Scientist: The target is a RinA family phage transcriptional regulator from Halobacteroidaceae.

Target sequence: MRQVEKVLYAYRDLKRASKRLRRRACTINDGIKSGYKAADIIPGRLSAVCYGGGQQENSAVIKDELLRIANKADELRKKVREDIEELKEEDPEFGEEMAIVIELKYFKKYKNKMIERKLLISERTLYRRRNNALEFLEKKELHLLCGEIMSLI

Starting minibinder: DEDDDEDEESEEEISKKVKEKAKKLKKLLKAASSEEGVFRFIRKFARIMLMGLSPKIKKKIIKILNDFLKKNPKIAKLLEENGFEKHVNILLN

Predicted starting complex, target first:
């Protein structure tokens, strides 16, 4: 799988994770005691902080870490959206259709045949639209975000 | 629950987007006298419904189209005969 595709597939997970983290941070801010540890924040993140062996983390430290990760996820999502807007502007004829293909394929995770049916396009046309969109996003260096995004997920 | 891009648009901005999109769709409907003409309308309709417009804008566009089709039953019958209802179901599901 191309690196740019991994970035695009992660977009929805970043959105969901940011919402969850902000909701949990709000709960801590309201004075509700929480047993949350850093490992509960995003799957595949870090019981290592919890195993430090010292004092229990206080609620302010946990809240700050939740918001930091949520803000970073939102920043990365913003970069993805900005590049998609540039895609629409760069290709007046097909840019909107390419943006729709990216949304359906990677953000909503529809199967190719469903996308073909929704847009009334052939398999060959879907392949070309997707491929042209991915090539543009690679020229914008969107794929370089893959490492940072995977570290958050 | 995945659409967090709802901005409070002014009534002027909403009206402009609705008018622009509905005008394009009605132009295609008025020119639709063949299977190809119906297909052009259905393709454009699909893209407008899928381009991420707010639900408020989509509802207003659909209302304008429904009102137009009520006044133009021959065009409405042509759409029905060419699978428009089936395609709307595909778009919504």
């Amino acid at each position: 799988m191309r690196q740019v595709e991994k970035v695009l597939y992660a977009y929805r997970d970043l959105k969901r994770a940011s919402k969850r983290l902000r909701r949990r941070a709000c709960t801590i801010n309201d004075g509700i005691k929480s047993g949350y540890k850093a490992a509960d924040i995003i799957p595949g993140r870090l019981s290592a902080v919890c195993y430090g062996g010292g004092q229990q983390e206080n609620s302010a430290v946990i809240k700050d870490e939740l918001l930091r990760i949520a803000n970073k996820a939102d920043e990365l999502r913003k970069k993805v959206r900005e590049d998609i807007e540039e895609l629409k502007e760069e290709d007046p004829e097909f840019g909107e259709e390419m943006a729709i293909v990216i949304e359906l394929k990677y953000f909503k995770k529809y199967k190719n045949k469903m996308i073909e049916r929704k847009l009334l396009i052939s398999e060959r046309t879907l392949y070309r639209r997707r491929n042209n969109a991915l090539e543009f996003l690679e020229k914008k260096e969107l794929h370089l975000l893959c490492g940072e995004i995977m570290s958050l997920i | 629950d995945e659409d967090d891009d709802e901005d409070e648009e002014s009534e002027e901005e909403i009206s402009k987007k609705v008018k622009e999109k509905a005008k394009k769709l009605k132009k295609l409907l008025k020119a639709a006298s063949s299977e190809e003409g119906v297909f052009r309308f259905i393709r454009k309709f699909a893209r407008i419904m899928l381009m991420g417009l707010s639900p408020k804008i989509k509802k207003k566009i659909i209302k304008i189209l429904n009102d137009f089709l009520k006044k133009n039953p021959k065009i409405a019958k042509l759409l029905e005969e060419n699978g428009f209802e089936k395609h709307v179901n595909i778009l919504l599901n």

All structures and binding outcomes here are computed rather than measured.

The first variant changes binder Leu29 to Ala and Met51 to Ser. Leu29 makes no lasting target contact, while Met51 rests against target Glu96 and Ile100. Is predicted binding better or worse?

Colleague: Far worse, with no reliable bound structure. Serine probably leaves Ile100 poorly covered, though shrinking Leu29 could also loosen the binder's fold. The starting design remains our reference, the best so far.

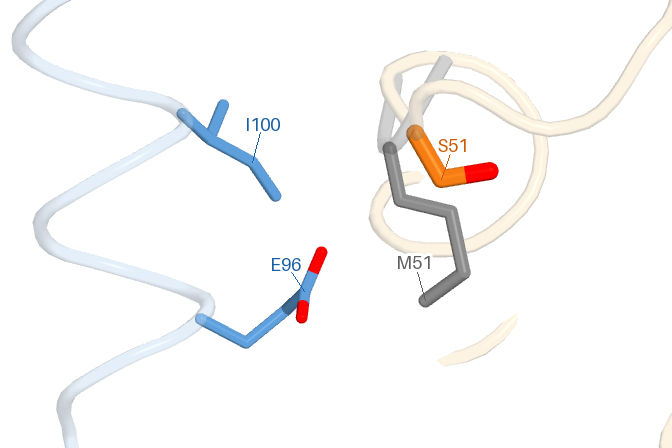
Binder Met51 to Ser is overlaid on the earlier pose near target Glu96 and Ile100, with old side chains gray, new ones orange and target residues blue. Here and below, any dashes link polar atoms that lie close in one sampled model; some don't hold up in repeat predictions, and the text doesn't count them.

Scientist: Binder Ile42 touches target Leu120, and binder Leu91 contacts and backbone-bonds to target Lys118. Do Ile42 to Tyr and Leu91 to Thr gain or lose predicted affinity?

Colleague: They lose a great deal, leaving no dependable pose. Tyrosine may be too bulky, or threonine too small and polar.

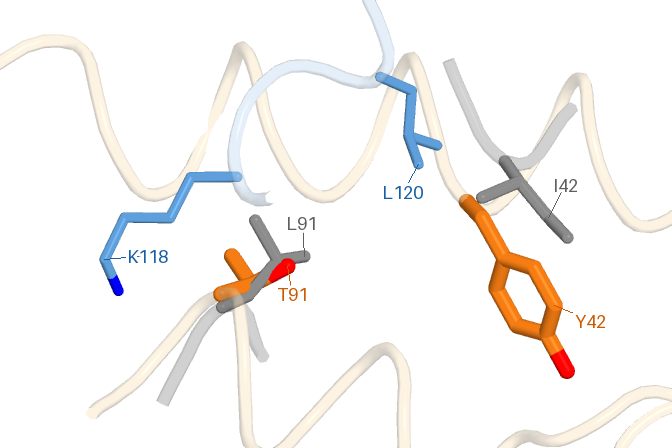
Binder Ile42 to Tyr and Leu91 to Thr appear with target Lys118 and Leu120.

Scientist: Take Arg47 to Ile with Lys63 to Glu. Binder Arg47 pairs with target Glu97, touches Ile100 and Leu119, and hydrogen-bonds to Leu119's backbone; Lys63 has no steady partner. True or false: this variant is predicted to bind less tightly.

Colleague: False; modelled binding tightens, making this the reference. Ile47 keeps only the Ile100 contact, but binder Arg43 takes over the Leu119 bond, and binder Asp1 pairs with target Arg16. A compact hydrophobe may suit Ile100 better, although Glu63 could contribute.

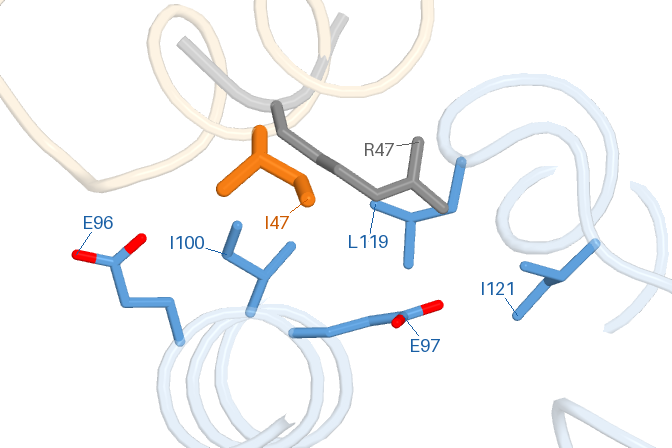
Binder Arg47 to Ile is shown with target Glu96, Glu97, Ile100, Leu119 and Ile121.

Scientist: Besides that bond, binder Arg43 now forms a salt bridge with target Glu97 and lies against Leu120. Before I order Arg43 to Ala, is it expected to hurt binding?

Colleague: Yes, severely, and no convincing complex emerges. Alanine offers neither the reach nor the charged, hydrogen-bonding tip those interactions seem to need.

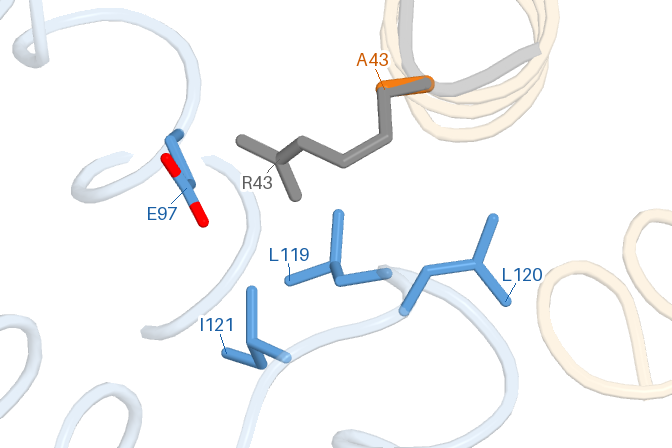
Binder Arg43 to Ala is overlaid on the earlier pose beside target Glu97, Leu119, Leu120 and Ile121.

Scientist: Binder Asp1 pairs with target Arg16, while binder Ile90, in helix 5, touches target Arg117 and Lys118 and backbone-bonds to the latter. Would Asp1 to Ser with Ile90 to Met strengthen the modelled grip?

Colleague: No, it weakens. Met90 keeps those contacts, but Ser1 loses the salt bridge, and binder Leu91 its bond to Lys118. The missing charge or methionine's flexibility could be responsible.

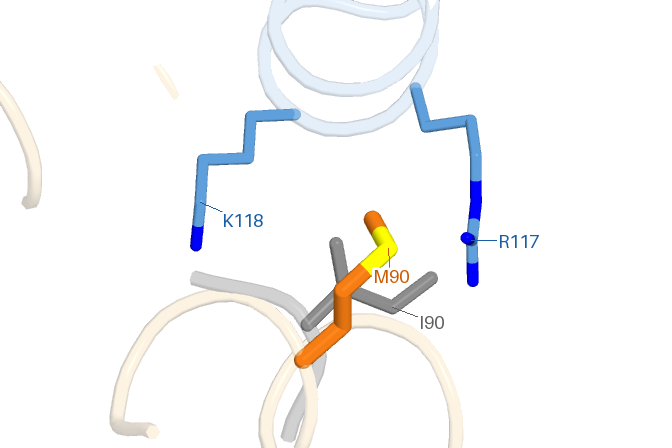
Binder Ile90 to Met is shown beside target Arg117 and Lys118.

Scientist: What do Lys60 to Arg, at a binder position with no steady target contact, and Ile90 to Leu, against that same target pair, do to predicted affinity?

Colleague: They raise it, and both enter the reference. Arg60 finds no partner and Leu90 retains isoleucine's contacts. Leu91's hydrogen bond disappears here too, so it looks dispensable. The contacts don't explain the gain, though leucine generally favors helices more than isoleucine.

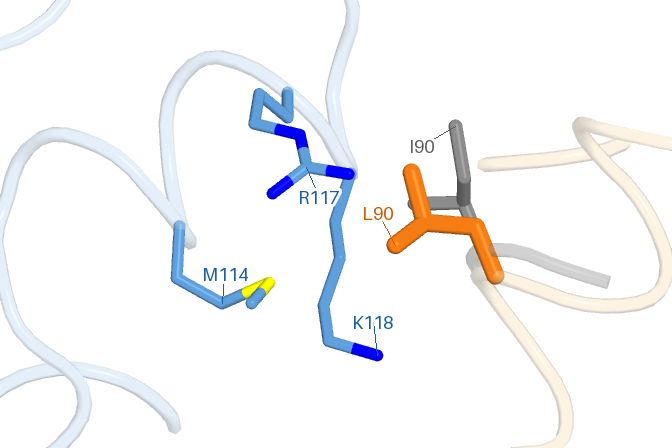
Binder Ile90 to Leu appears with target Met114, Arg117 and Lys118.

Scientist: Binder Leu53 sits in a loop without a stable target contact. Does Leu53 to Lys leave computed binding better or worse?

Colleague: Much worse. Lys53 pairs with target Glu103 but approaches the like-charged Arg81. Binder Lys44 newly pairs with target Glu96, and binder Met51 touches target Lys88 and Ile100. Repulsion or lost hydrophobic packing within the binder may outweigh these additions.

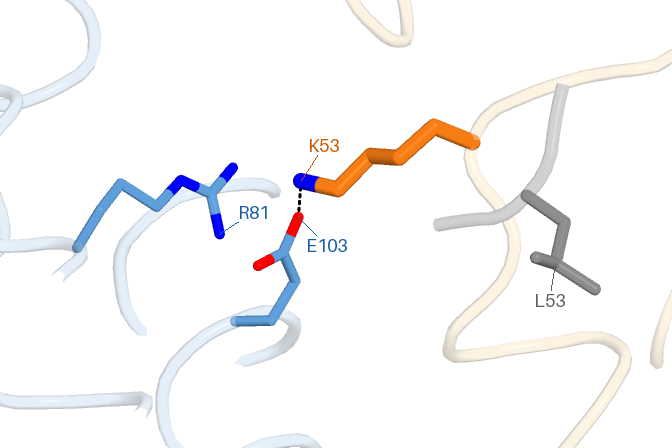
Binder Leu53 to Lys is shown near target Arg81 and Glu103, with the old binder overlaid on the new pose.

Scientist: Binder Glu6 has no regular partner, and Ile47 rests on target Ile100. Does Glu6 to Asp with Ile47 to Trp gain or lose predicted affinity?

Colleague: It loses heavily, and its placement is uncertain. Tryptophan crowding the space beside Ile100 seems likelier than trouble from the conservative loop mutation, but neither is isolated.

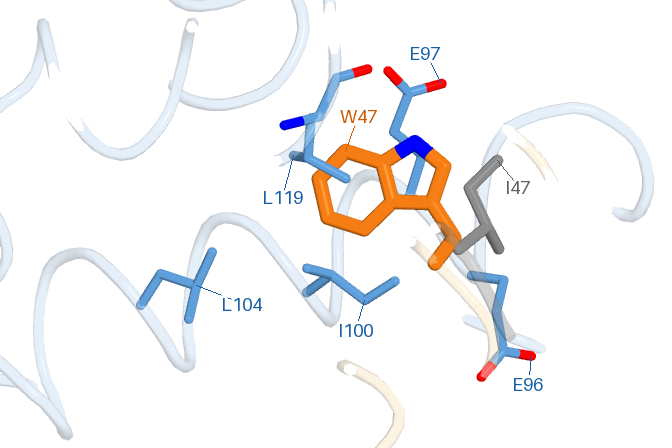
Binder Ile47 to Trp is overlaid on the earlier pose among target Glu96, Glu97, Ile100, Leu104 and Leu119.

Scientist: Binder Glu2, in the acidic tail, forms a salt bridge with target Lys19. True or false: Glu2 to Asp weakens predicted binding.

Colleague: False; it's roughly equal, so the reference stands. The shorter Asp2 only grazes target Lys15 and Lys19, suggesting the bridge contributes little.

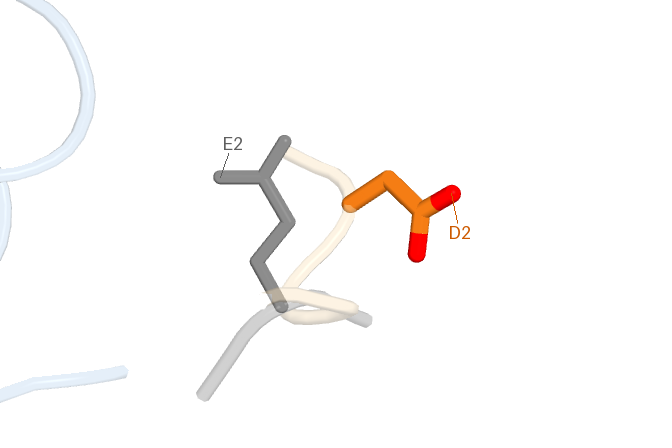
Binder Glu2 to Asp is shown with the old binder overlaid on the new pose and no target residue close enough to draw.

Scientist: Binder Leu50 touches target Ile100, Lys118 and Leu119. Binder His87 contacts target Lys118 and Leu120 and hydrogen-bonds to Lys118's backbone. Should I expect Leu50 to Ile with His87 to Ala to hurt binding?

Colleague: Yes, predicted binding suffers badly, with no trustworthy pose. Alanine cannot make histidine's side-chain bond, and isoleucine's earlier branching may fit poorly. Either could account for it.

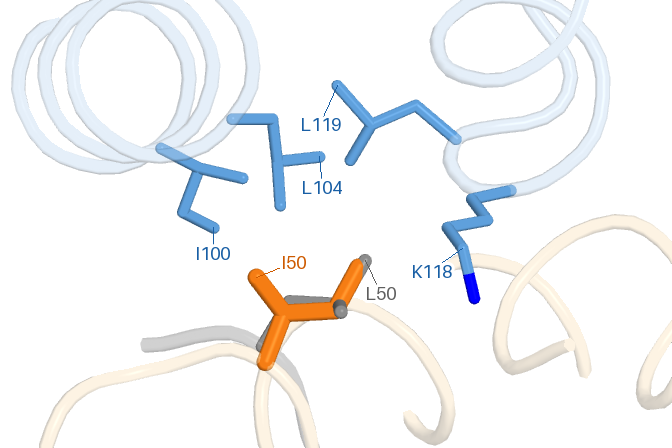
Binder Leu50 to Ile is overlaid on the earlier pose beside target Ile100, Leu104, Lys118 and Leu119.

Scientist: Returning to binder Glu2 and its bridge to target Lys19, would Glu2 to Thr strengthen the modelled grip?

Colleague: No, it stays about level, and we keep Glu2. Threonine makes no persistent contact, so even the charge here appears optional.

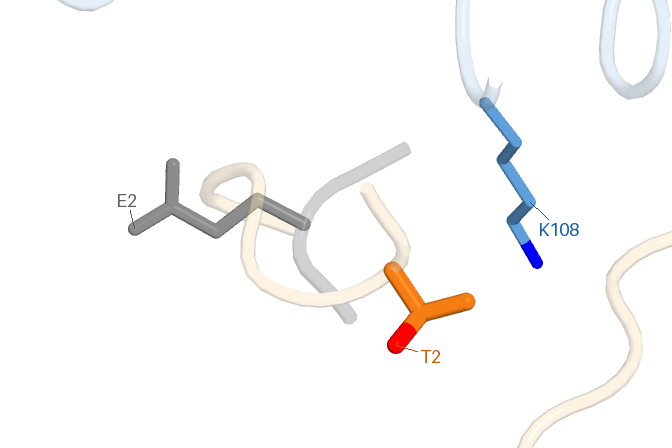
Binder Glu2 to Thr is shown with target Lys108, with the old binder overlaid on the new pose.

Scientist: Neither binder Met49, in helix 2, nor Leu69, in helix 3, steadily touches the target. What do Met49 to Ile and Leu69 to Ala do to predicted affinity?

Colleague: They reduce it. Neither replacement engages the target, but binder Leu50 loses contact with target Lys118. Altered internal packing may shift the binding helix.

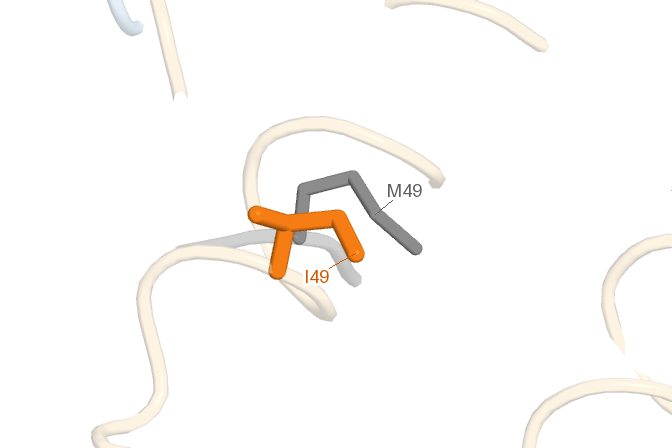
Binder Met49 to Ile is shown with no target residue close enough to draw.

Scientist: Binder Arg43 engages target Glu97, Leu119 and Leu120. Does Arg43 to Met leave predicted binding better or worse?

Colleague: Far worse, without a credible bound arrangement. Methionine retains much of the length yet fares like alanine, which points to arginine's charge and hydrogen bonding as the essential features.

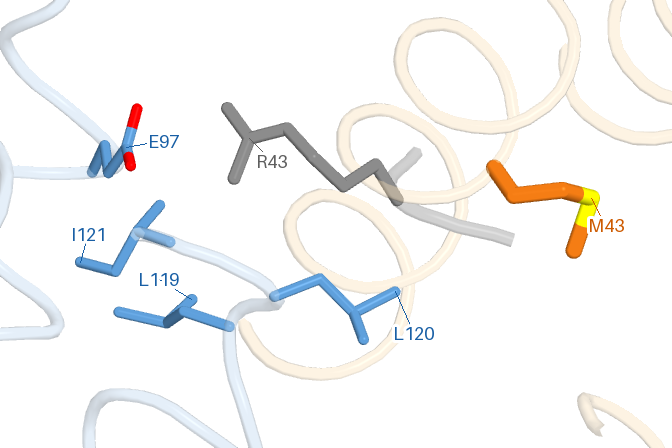
Binder Arg43 to Met is overlaid on the earlier pose beside target Glu97, Leu119, Leu120 and Ile121.

Scientist: Binder Asp3 just brushes target Lys15, while Leu90 sits against target Arg117 and Lys118, with a backbone bond to the latter. Do Asp3 to Ser and Leu90 to Phe gain or lose computed affinity?

Colleague: They lose substantially. Ser3 has no lasting contact, while Phe90 keeps leucine's contacts and adds target Met114. The ring may fit awkwardly or the tail's charge may matter; the contacts alone don't explain so large a drop.

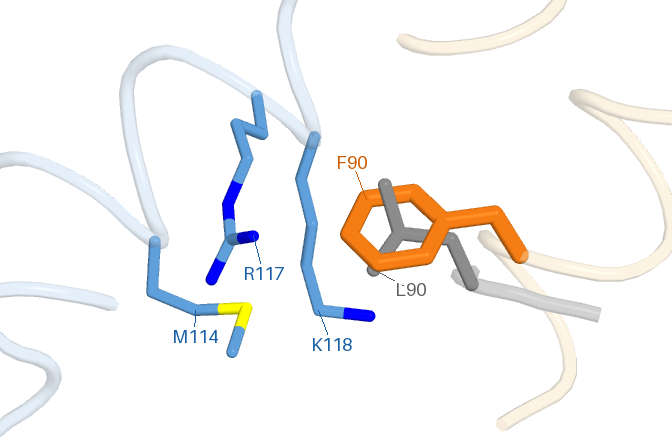
Binder Leu90 to Phe appears with target Met114, Arg117 and Lys118.

Scientist: Binder Ile42, in helix 2, lies against target Leu120. True or false: Ile42 to Lys is predicted to bind less tightly.

Colleague: False; predicted binding improves, and this becomes the reference. Lys42 still touches Leu120, presumably through its hydrocarbon stem. Binder Arg43 adds target Ile121, despite nearing the positive Arg129, and binder Ile47 adds target Glu96, while binder His87 no longer packs against target Lys118. A flexible side chain may let the helix settle more snugly.

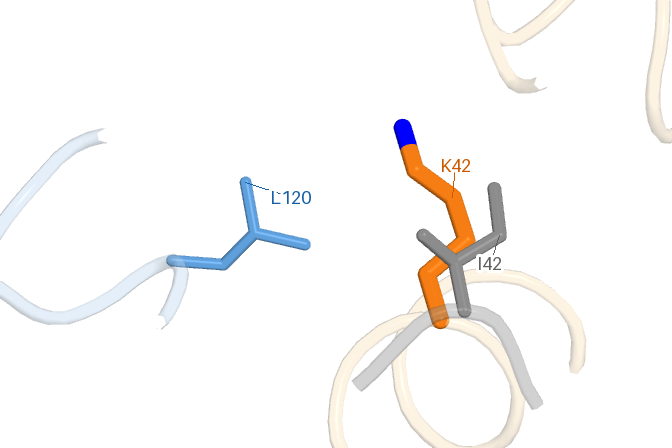
Binder Ile42 to Lys is shown beside target Leu120.

Scientist: Binder Ile47 now touches target Glu96 and Ile100, and Leu91 touches target Lys118. Would ordering Ile47 to Leu with Leu91 to Ala cost predicted affinity?

Colleague: Yes, it falls. Leu47 keeps Ile100 but trades Glu96 for Glu97, and Ala91 loses steady contact. Binder Leu50 also leaves Lys118, and Arg43 withdraws from target Ile121 and Arg129. Thinner packing around Lys118 is a plausible cause, though either mutation could contribute.

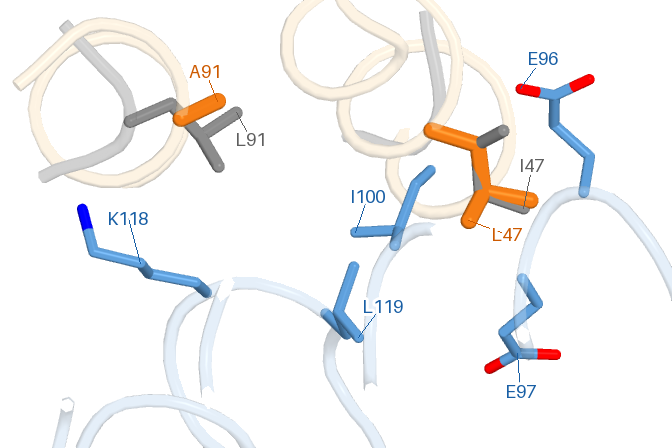
Binder Ile47 to Leu and Leu91 to Ala appear with target Glu96, Glu97, Ile100, Lys118 and Leu119.

Scientist: Which design comes out best overall?

Colleague: The one carrying Ile42 to Lys, Arg47 to Ile, Lys60 to Arg, Lys63 to Glu and Ile90 to Leu. Its predicted binding is far better than the starting design's, with a confidently modelled interface.

Final sequence: DEDDDEDEESEEEISKKVKEKAKKLKKLLKAASSEEGVFRFKRKFAIIMLMGLSPKIKKRIIEILNDFLKKNPKIAKLLEENGFEKHVNLLLN

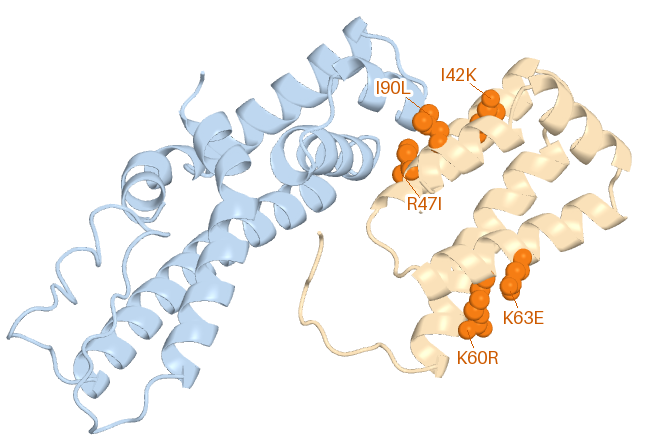
The final complex shows the target in pale blue, the binder in pale orange and side chains differing from the start as orange spheres.

Scientist: So what does this target want from a binder?

Colleague: The predictions favor gripping the target's Arg117 to Ile121 stretch and the helix bearing Glu96, Glu97 and Ile100. The clearest requirement is binder Arg43, which pairs with Glu97 and bonds to Leu119's backbone. Binder Phe39 and Lys42 cover Leu120, with lysine preferred over isoleucine at 42.

They also favor moderately sized hydrophobic binder residues: Ile47, Leu50 and Met51 on the Glu96 and Ile100 surface, and Leu90 and Leu91 around Lys118, whose backbone binder His87 hydrogen-bonds. Support for these comes from contacts and paired mutations, so it is less certain. The acidic tail reaches target Lys15, but its position 2 is tolerant.

Avoid replacing binder Arg43 with a nonpolar residue or putting lysine at 53. Be wary of aromatics at 42, 47 and 90, of shrinking 51, 87 or 91, and of disturbing hydrophobic residues that may support the fold.